Designing a minibinder against a DUF1874 domain-containing protein

The target is a DUF1874 domain-containing protein from unclassified Acidobacteriota.

Target sequence: MVATKLTLLNTSILTSFGTYTYEPLSLEEARALVGEFQREGKSIQSAIGHQTTADLLSALLGIAVAVNRTEYQQTVDDAALIFKLKGRPPEGKVLSREELEEMGYEFGLLTRKS

Starting binder sequence: GLRLVAQRREGDIYDLVFRDGRGNYYYLHIDRDRRTGRLTITLSEISRREAEELIRRLDPVDEEDAEDIFLRLV

Structure prediction before any mutation:
Amino acid sequence: MVATKLTLLNTSILTSFGTYTYEPLSLEEARALVGEFQREGKSIQSAIGHQTTADLLSALLGIAVAVNRTEYQQTVDDAALIFKLKGRPPEGKVLSREELEEMGYEFGLLTRKS
Amino acid sequence: GLRLVAQRREGDIYDLVFRDGRGNYYYLHIDRDRRTGRLTITLSEISRREAEELIRRLDPVDEEDAEDIFLRLV
Repeated sequence: MVATKLTLLNTSILTSFGTYTYEPLSLEEARALVGEFQREGKSIQSAIGHQTTADLLSALLGIAVAVNRTEYQQTVDDAALIFKLKGRPPEGKVLSREELEEMGYEFGLLTRKS
Repeated sequence: GLRLVAQRREGDIYDLVFRDGRGNYYYLHIDRDRRTGRLTITLSEISRREAEELIRRLDPVDEEDAEDIFLRLV
């Protein structure tokens, strides 16, 4: 079944018993995924809890990413696009694109099969 | 939280058993595709009997938090 909702997360979490796949994604693949959901009119929602992370994701993905502190539970209809920084940014600082690339980051897609 | 109580890695296959503060047991199985890095992940609640069987086959571990293990693997 193809997911009908894409949820943005900044942590890897299994919220339910079940079977999942996790696929590492490049930035270009993450952008393409977002574009696919937009083109198909599918929901994209944020579960990002901090404004600095939301701002980074907005810049990287080219969409408006809001802060939304919510209890996330993944269903089979929901794919999680996970963003992780490889380092710890200075408190309150918005990284430049150059600083972000130097620190390193990862995207991955967590899909719930059952 | 969850506490890791046993684990074993055999190549790209990871088996982990966790216990919560209420005595419930959980099993995490991860199979990593070497070519793509794709993970297939199963998380399930298991009975105490199933946990005891797994623990006998796996290596005991005492002090790691489940969140730290999961963050490293996924």

Nothing here is measured by experiment; all structures and binding effects are computational predictions.

Round 1. T40E/L43T changes the binder's fourth strand, where Thr40 grazes target residues Thr19 to Thr21 and Leu43 packs against the target's Leu14 and Phe17. Checked in silico, the pair looks like a downgrade, so the starting design remains the baseline. Glu40 forms a salt bridge with target Lys113. Thr43 keeps Phe17 and hydrogen-bonds to the backbone of target Gly18, but no longer reaches Leu14. The lost hydrophobic contact may outweigh the polar gains.

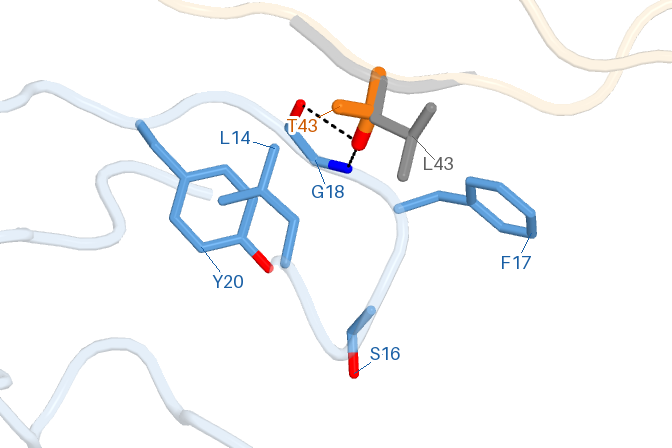
L43T near target Leu14, Phe17 and Gly18, with the old side chain gray, the new one orange and target residues blue. Each close-up shows one of several predicted models, with close polar atoms joined by dashes; the discussion ignores those that don't recur across predictions.

Round 2. L28V/F70M alters Leu28, which brushes target Leu14 from the binder's third strand, and Phe70, which rests on the target's Ser12–Leu14 loop from the second helix. With these mutations, the binder is predicted to bind about equally well, and the baseline stands. Val28 has no steady contact, while Met70 forms backbone hydrogen bonds with Ser12 and Leu14. The binder's Ile69, Leu71 and Arg72 now lie against the loop, perhaps compensating for the missing ring.

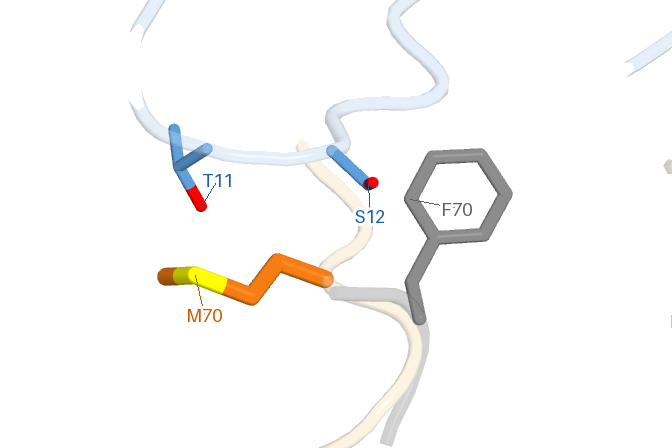
F70M beside target Thr11 and Ser12, with the old binder laid onto the new pose.

Round 3. L28N/F70L replaces the same two binder residues, both neighbors of target Leu14. In terms of predicted binding, this is a step backward from the baseline. Neither new residue holds a steady contact, and binder Leu43 also loses Leu14. The likely cost is that packing on the loop disappears with nothing to replace it.

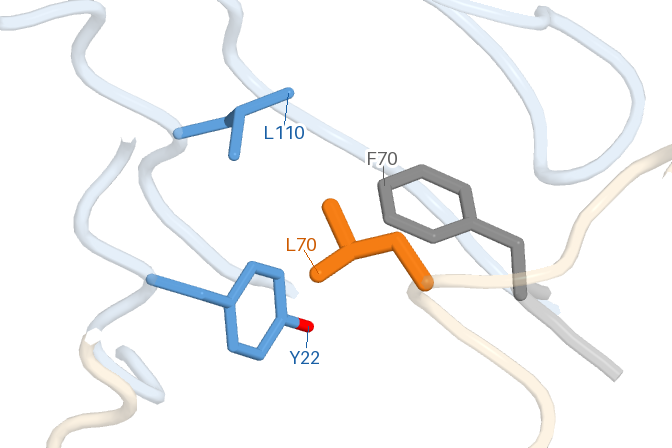
F70L with target Tyr22 and Leu110, the old binder overlaid on the new pose.

Round 4. G37R/I41Y/T42I lies along the binder's fourth strand. Ile41 packs on target Tyr20 and pairs with its backbone, while Gly37 and Thr42 touch the target only lightly. Where these mutations are made, computed affinity is preserved, and the baseline is unchanged. Arg37 meets target Pro24, Ile42 stays peripheral, and Tyr41 extends to the target's Leu14, Tyr22 and Leu110. There seems to be room for a ring, although the added contacts bring no net benefit.

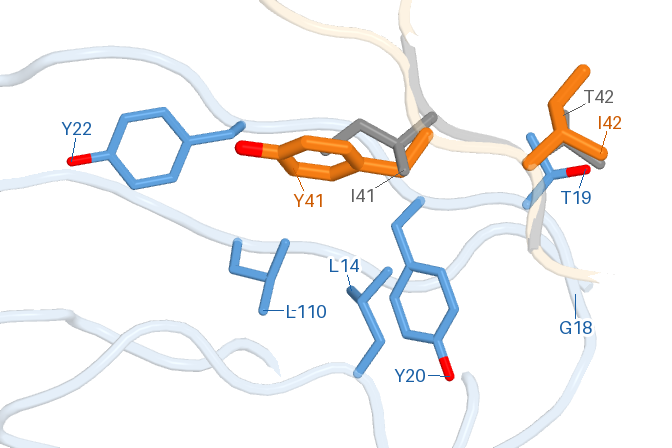
I41Y and T42I with target Leu14, Thr19, Tyr20, Tyr22 and Leu110.

Round 5. E67H/F70V changes the binder's second helix, where Glu67 has no steady target contact and Phe70 covers the target's Ser12–Leu14 loop. Once both are in place, the binder is predicted to bind more tightly, and this becomes the baseline. The pose shifts, and Val70 makes backbone hydrogen bonds with Ser12 and Leu14. Binder Ile69 and Leu71 pack on Leu14, and binder Asp68 forms a salt bridge with target Lys84. Reseating of the helix may explain the gain. His67 stays off the interface, though an indirect contribution is possible.

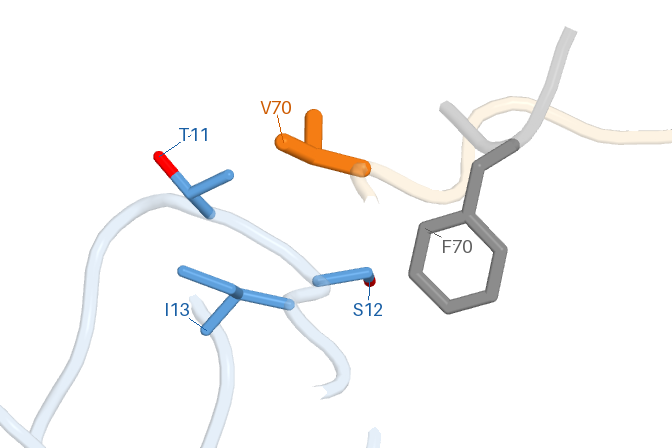
F70V near target Thr11, Ser12 and Ile13, with the old binder laid onto the new pose.

Round 6. L43F/I69S replaces two binder residues that pack on target Leu14, with Leu43 also touching Phe17. The binder carrying them is predicted to underperform the baseline. Phe43 retains leucine's contacts, but Ser69 loses hold of the target. The salt bridge from binder Asp68 and the bond from binder Val70 to target Ser12 also vanish. This suggests a loosened helix, although the two mutations are not separated.

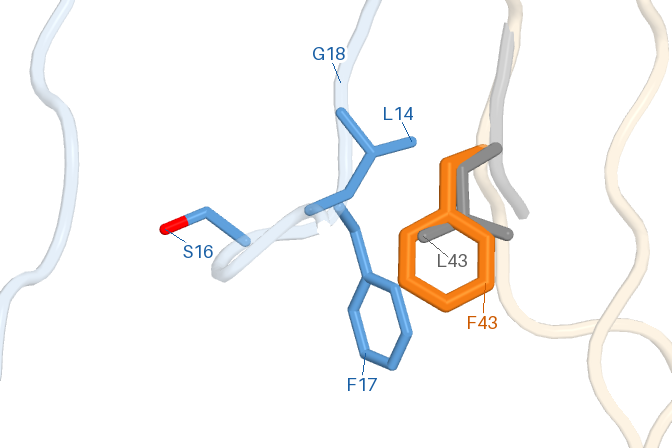
L43F beside target Leu14, Ser16, Phe17 and Gly18.

Round 7. L43V/I69Y again changes the binder's Leu43 and Ile69, both in contact with target Leu14. Computationally, it looks like a large downgrade. Val43 keeps its contacts and adds target Tyr20, but Tyr69 finds no steady partner and the pose shifts. Binder Val74 gains target Tyr22, while Ile41 stops packing on Tyr20 and Val70 loses its backbone bonds to the loop. The disturbance to both strand and helix probably accounts for the drop.

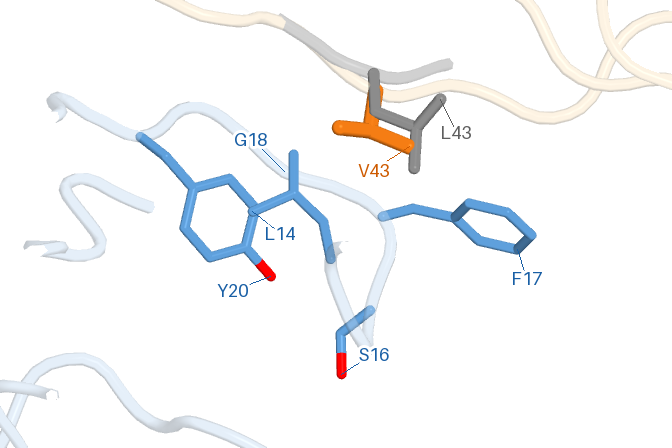
L43V among target Leu14, Phe17, Gly18 and Tyr20.

Round 8. L71N/V74I changes the binder's C-terminal end, where Leu71 packs on target Leu14 and Val74 grazes target Thr15. If both are made, the binder is expected to bind better, and the pair joins the baseline. Asn71 hydrogen-bonds to the target's Thr11 and Ser12 backbone, and through its own backbone to Lys84. Ile74 packs on target Ser12, Leu14 and Tyr22, with backbone bonds to Ser12 and Lys84. A polar anchor beside a hydrophobic one apparently outweighs the loss of binder Asp68's salt bridge, Ile69's packing and Val70's bond to Ser12.

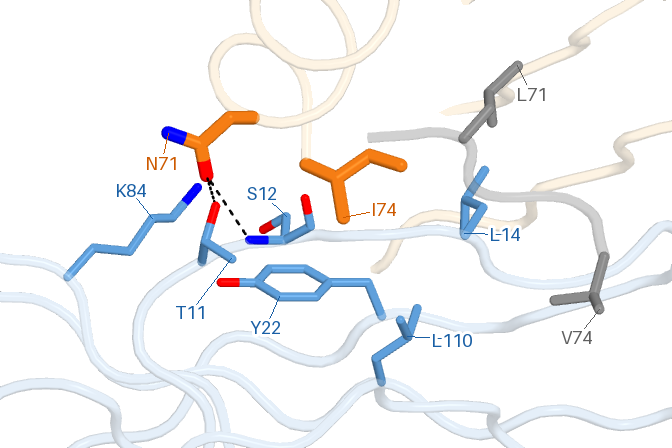
L71N and V74I with target Thr11, Ser12, Leu14, Tyr22 and Lys84, the old binder overlaid on the new pose.

Round 9. L39I/L43R alters binder Leu39, which packs on target Tyr22 and pairs with its backbone, and Leu43, which covers target Leu14 and Phe17. For predicted binding, this is a long step backward from the baseline. Ile39 keeps the same contacts. Arg43 still touches Phe17 but trades packing on Leu14 for a hydrogen bond to its backbone, and binder Arg38 loses target Thr21. A charge may suit this hydrophobic patch poorly, though Ile39 could share the blame.

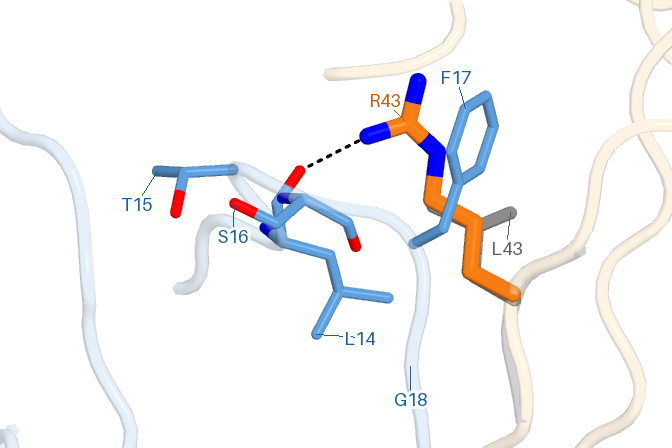
L43R beside the target segment from Leu14 to Gly18.

Round 10. Y26V/N71L replaces binder Tyr26, which packs on target Phe17 from the third strand, and Asn71, which bonds to target Thr11, Ser12 and Lys84. With this pair, modelled affinity slips. Val26 still reaches Phe17, while Leu71 merely rests against Ser12. Leucine cannot supply the hydrogen bonds of an amide side chain, a plausible cause, though the smaller residue at 26 may also matter.

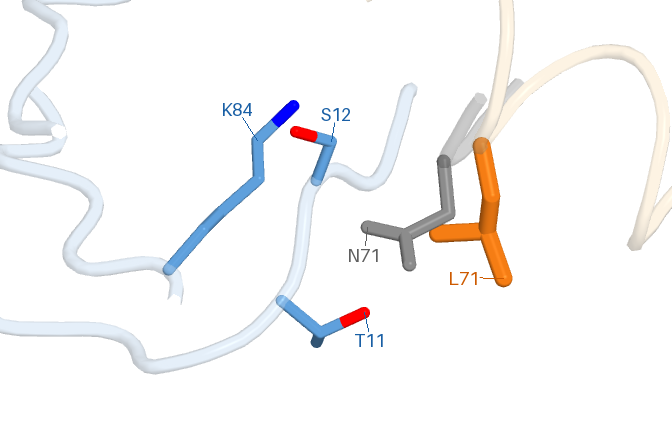
N71L near target Thr11, Ser12 and Lys84.

Round 11. L39I/L43I swaps isomers at binder Leu39, on target Tyr22, and Leu43, on target Leu14 and Phe17. Once these are introduced, the binder is predicted to bind much more loosely. Ile39 retains its contacts, while Ile43 keeps Phe17 and exchanges Leu14 for target Tyr20. Hydrophobicity alone therefore seems insufficient. However, Ile39 is common to this round and round 9, so it may carry a cost that its contacts do not reveal.

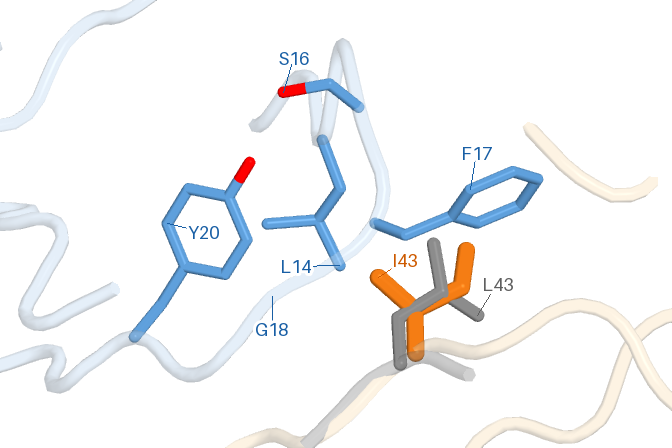
L43I with target Leu14, Phe17, Gly18 and Tyr20.

Round 12. L28T/I41Q puts polar residues in place of binder Leu28, which skims target Leu14, and Ile41, which lies on target Tyr20. This variant falls far below the baseline in predicted binding. No reliable pose emerges, so new contacts cannot be assigned. Removing hydrophobic side chains from neighboring strands could weaken the interface, the binder's fold or both.

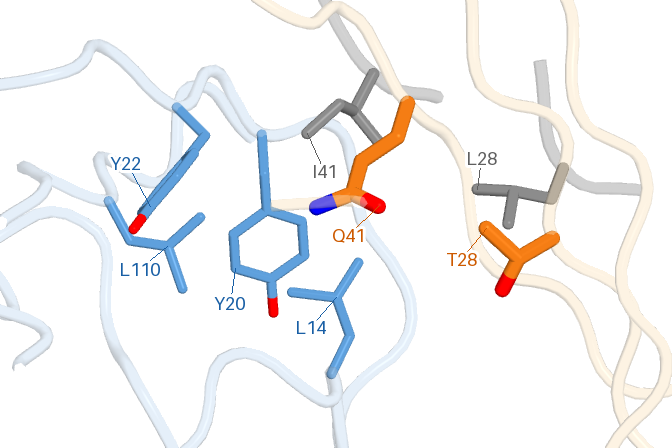
I41Q and L28T with target Leu14, Tyr20, Tyr22 and Leu110.

Round 13. L2R/L39K/L43F changes binder Leu2, which has no steady target contact, Leu39 on target Tyr22, and Leu43 on target Leu14 and Phe17. Assessed in silico, it looks like an upgrade and becomes the baseline. Arg2 brushes Phe17, and Lys39 keeps both packing and backbone pairing with Tyr22, presumably packing through its aliphatic stem. Phe43 spans target Leu14, Ser16 and Phe17, and binder Asn71 now also packs on target Thr11. The broader ring may help, but L43F was also part of the setback in round 6, so the credit belongs to the combination.

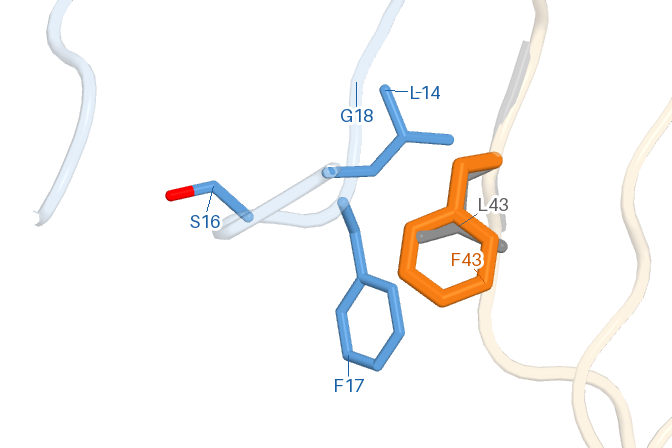
L43F against target Leu14, Ser16, Phe17 and Gly18.

Round 14. G37E/K39E/F43M alters binder Gly37, close to target Tyr22 and Pro24, Lys39 on Tyr22, and Phe43 on target Leu14, Ser16 and Phe17. With these mutations, the binder is expected to bind far worse. Glu37 packs on Pro24, and Glu39 and Met43 keep their predecessors' contacts. Binder Arg2, Arg72 and Leu73 gain contacts, but Asn71 loses target Thr11 and Val70 loses Leu14. The weakened anchor may be responsible, as may the new negative charges near target Glu23.

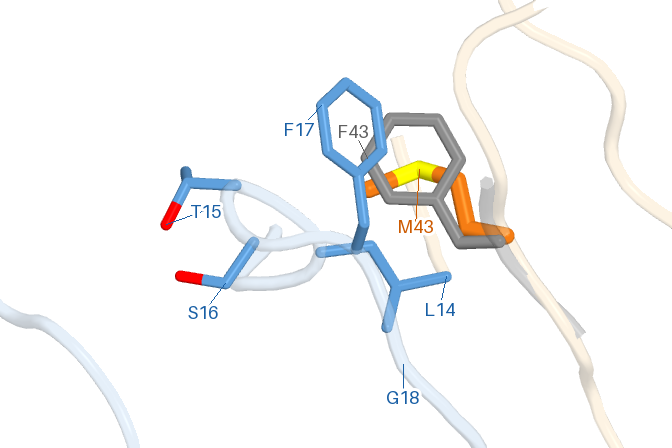
F43M beside target Leu14, Ser16, Phe17 and Gly18.

Round 15. N71W/I74L replaces binder Asn71, bonded to target Thr11, Ser12 and Lys84, and Ile74, packed on target Ser12, Leu14 and Tyr22. In predicted binding, it is a major step down from the baseline. Trp71 only grazes the target's Lys84 and Leu85. Leu74 keeps Ser12 and makes a backbone bond to Lys84, but gives up Leu14 and Tyr22, and binder Val70 also loses Leu14. The polar and hydrophobic anchors appear to fail together.

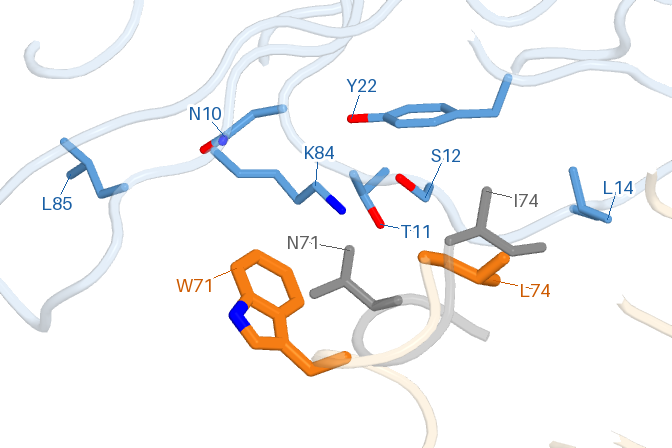
N71W and I74L with target Thr11, Ser12, Leu14, Tyr22, Lys84 and Leu85.

Round 16. Y14W/E45Q changes the binder's Tyr14, on its second strand with no steady target contact, and Glu45, which packs on target Phe17. Where these are made, predicted affinity holds steady, and the baseline is kept. Trp14 remains off the interface, and Gln45 still lies against Phe17. That contact seems not to require a charge.

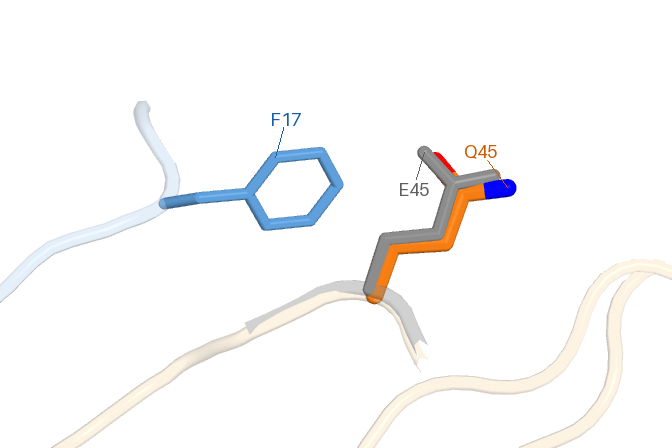
E45Q next to target Phe17.

Round 17. K39L/N71S restores leucine where binder Lys39 meets target Tyr22 and shortens Asn71, the partner of target Thr11, Ser12 and Lys84. Once this pair is in place, the modelled binder holds the target more loosely. Leu39 keeps the Tyr22 contacts, but Ser71 makes only glancing contact with Ser12 and Lys84. Binder Ile74 gains a backbone bond to Ser12, while Val70 loses target Leu14. Serine is probably too short to reproduce asparagine's hydrogen bonds, though the loss of lysine may contribute.

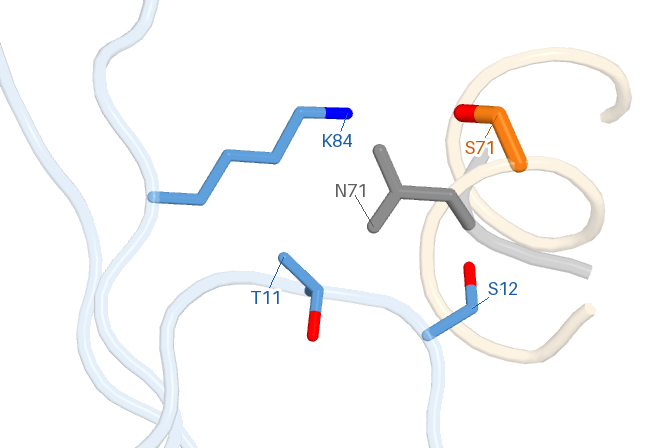
N71S near target Thr11, Ser12 and Lys84.

Round 18. T40E/E45Q alters binder Thr40, in slight contact with target Tyr20, and Glu45, on target Phe17. The binder carrying both is predicted to match the baseline, which is retained. Gln45 keeps Phe17, and Glu40 again forms a salt bridge with target Lys113. Since E45Q was also tolerated in round 16, this bridge appears to add little. That in turn points to L43T as the likelier liability in round 1.

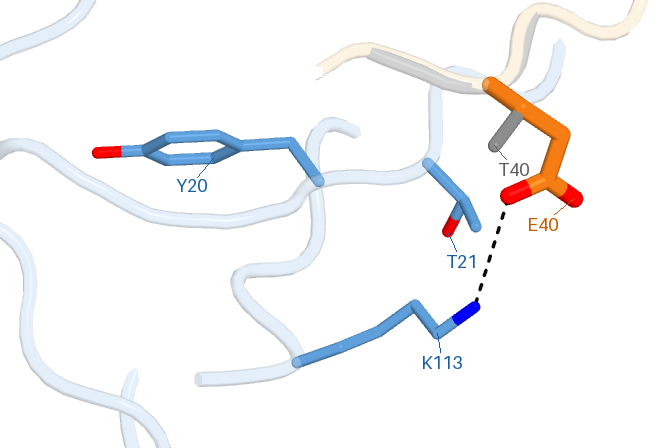
T40E with target Tyr20, Thr21 and Lys113.

The best design is that of round 13, carrying L2R/L39K/L43F/E67H/F70V/L71N/V74I. It is predicted to bind far better than the starting design, with a confidently modelled interface.

Final binder sequence: GRRLVAQRREGDIYDLVFRDGRGNYYYLHIDRDRRTGRKTITFSEISRREAEELIRRLDPVDEEDAHDIVNRLI

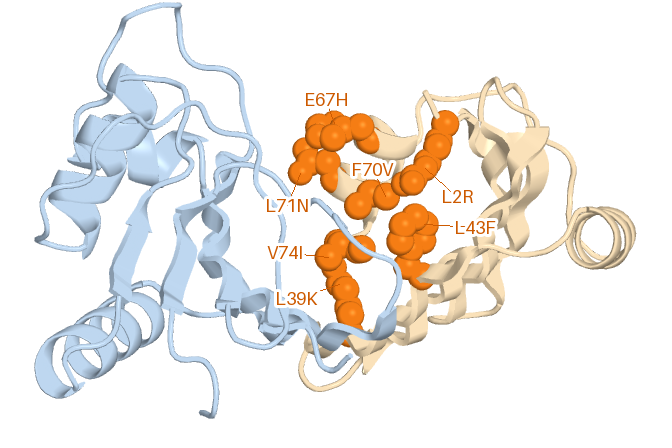
The final complex, with the target pale blue, the binder pale orange and the side chains that differ from the start as orange spheres.

For this target, the predictions favor a binder strand whose positions 39, 41 and 43 pair backbone to backbone with target Tyr22, Tyr20 and Gly18. Lysine is favored at 39, with leucine workable, and a hydrophobic residue at 41, either isoleucine or tyrosine. Phenylalanine or leucine at 43 covers target Leu14 and Phe17. Binder Tyr26 and glutamate or glutamine at 45 also rest on Phe17, while binder Arg38 forms a salt bridge with target Glu23.

At the binder's C-terminal end, the predictions favor valine at 70 against target Leu14, asparagine at 71 to hydrogen-bond with target Thr11, Ser12 and Lys84, and isoleucine at 74 to pack on target Ser12, Leu14 and Tyr22.

They argue against replacing Asn71, against polar residues at 28 and 41, against glutamates at 37 and 39 or isoleucine at 39, and against beta-branched or charged side chains at 43. Each of these was tested alongside other mutations, so the individual preferences remain inferences. Extra contacts alone do not ensure better predicted binding, and the favored design holds both the target's strand and its Thr11–Phe17 loop.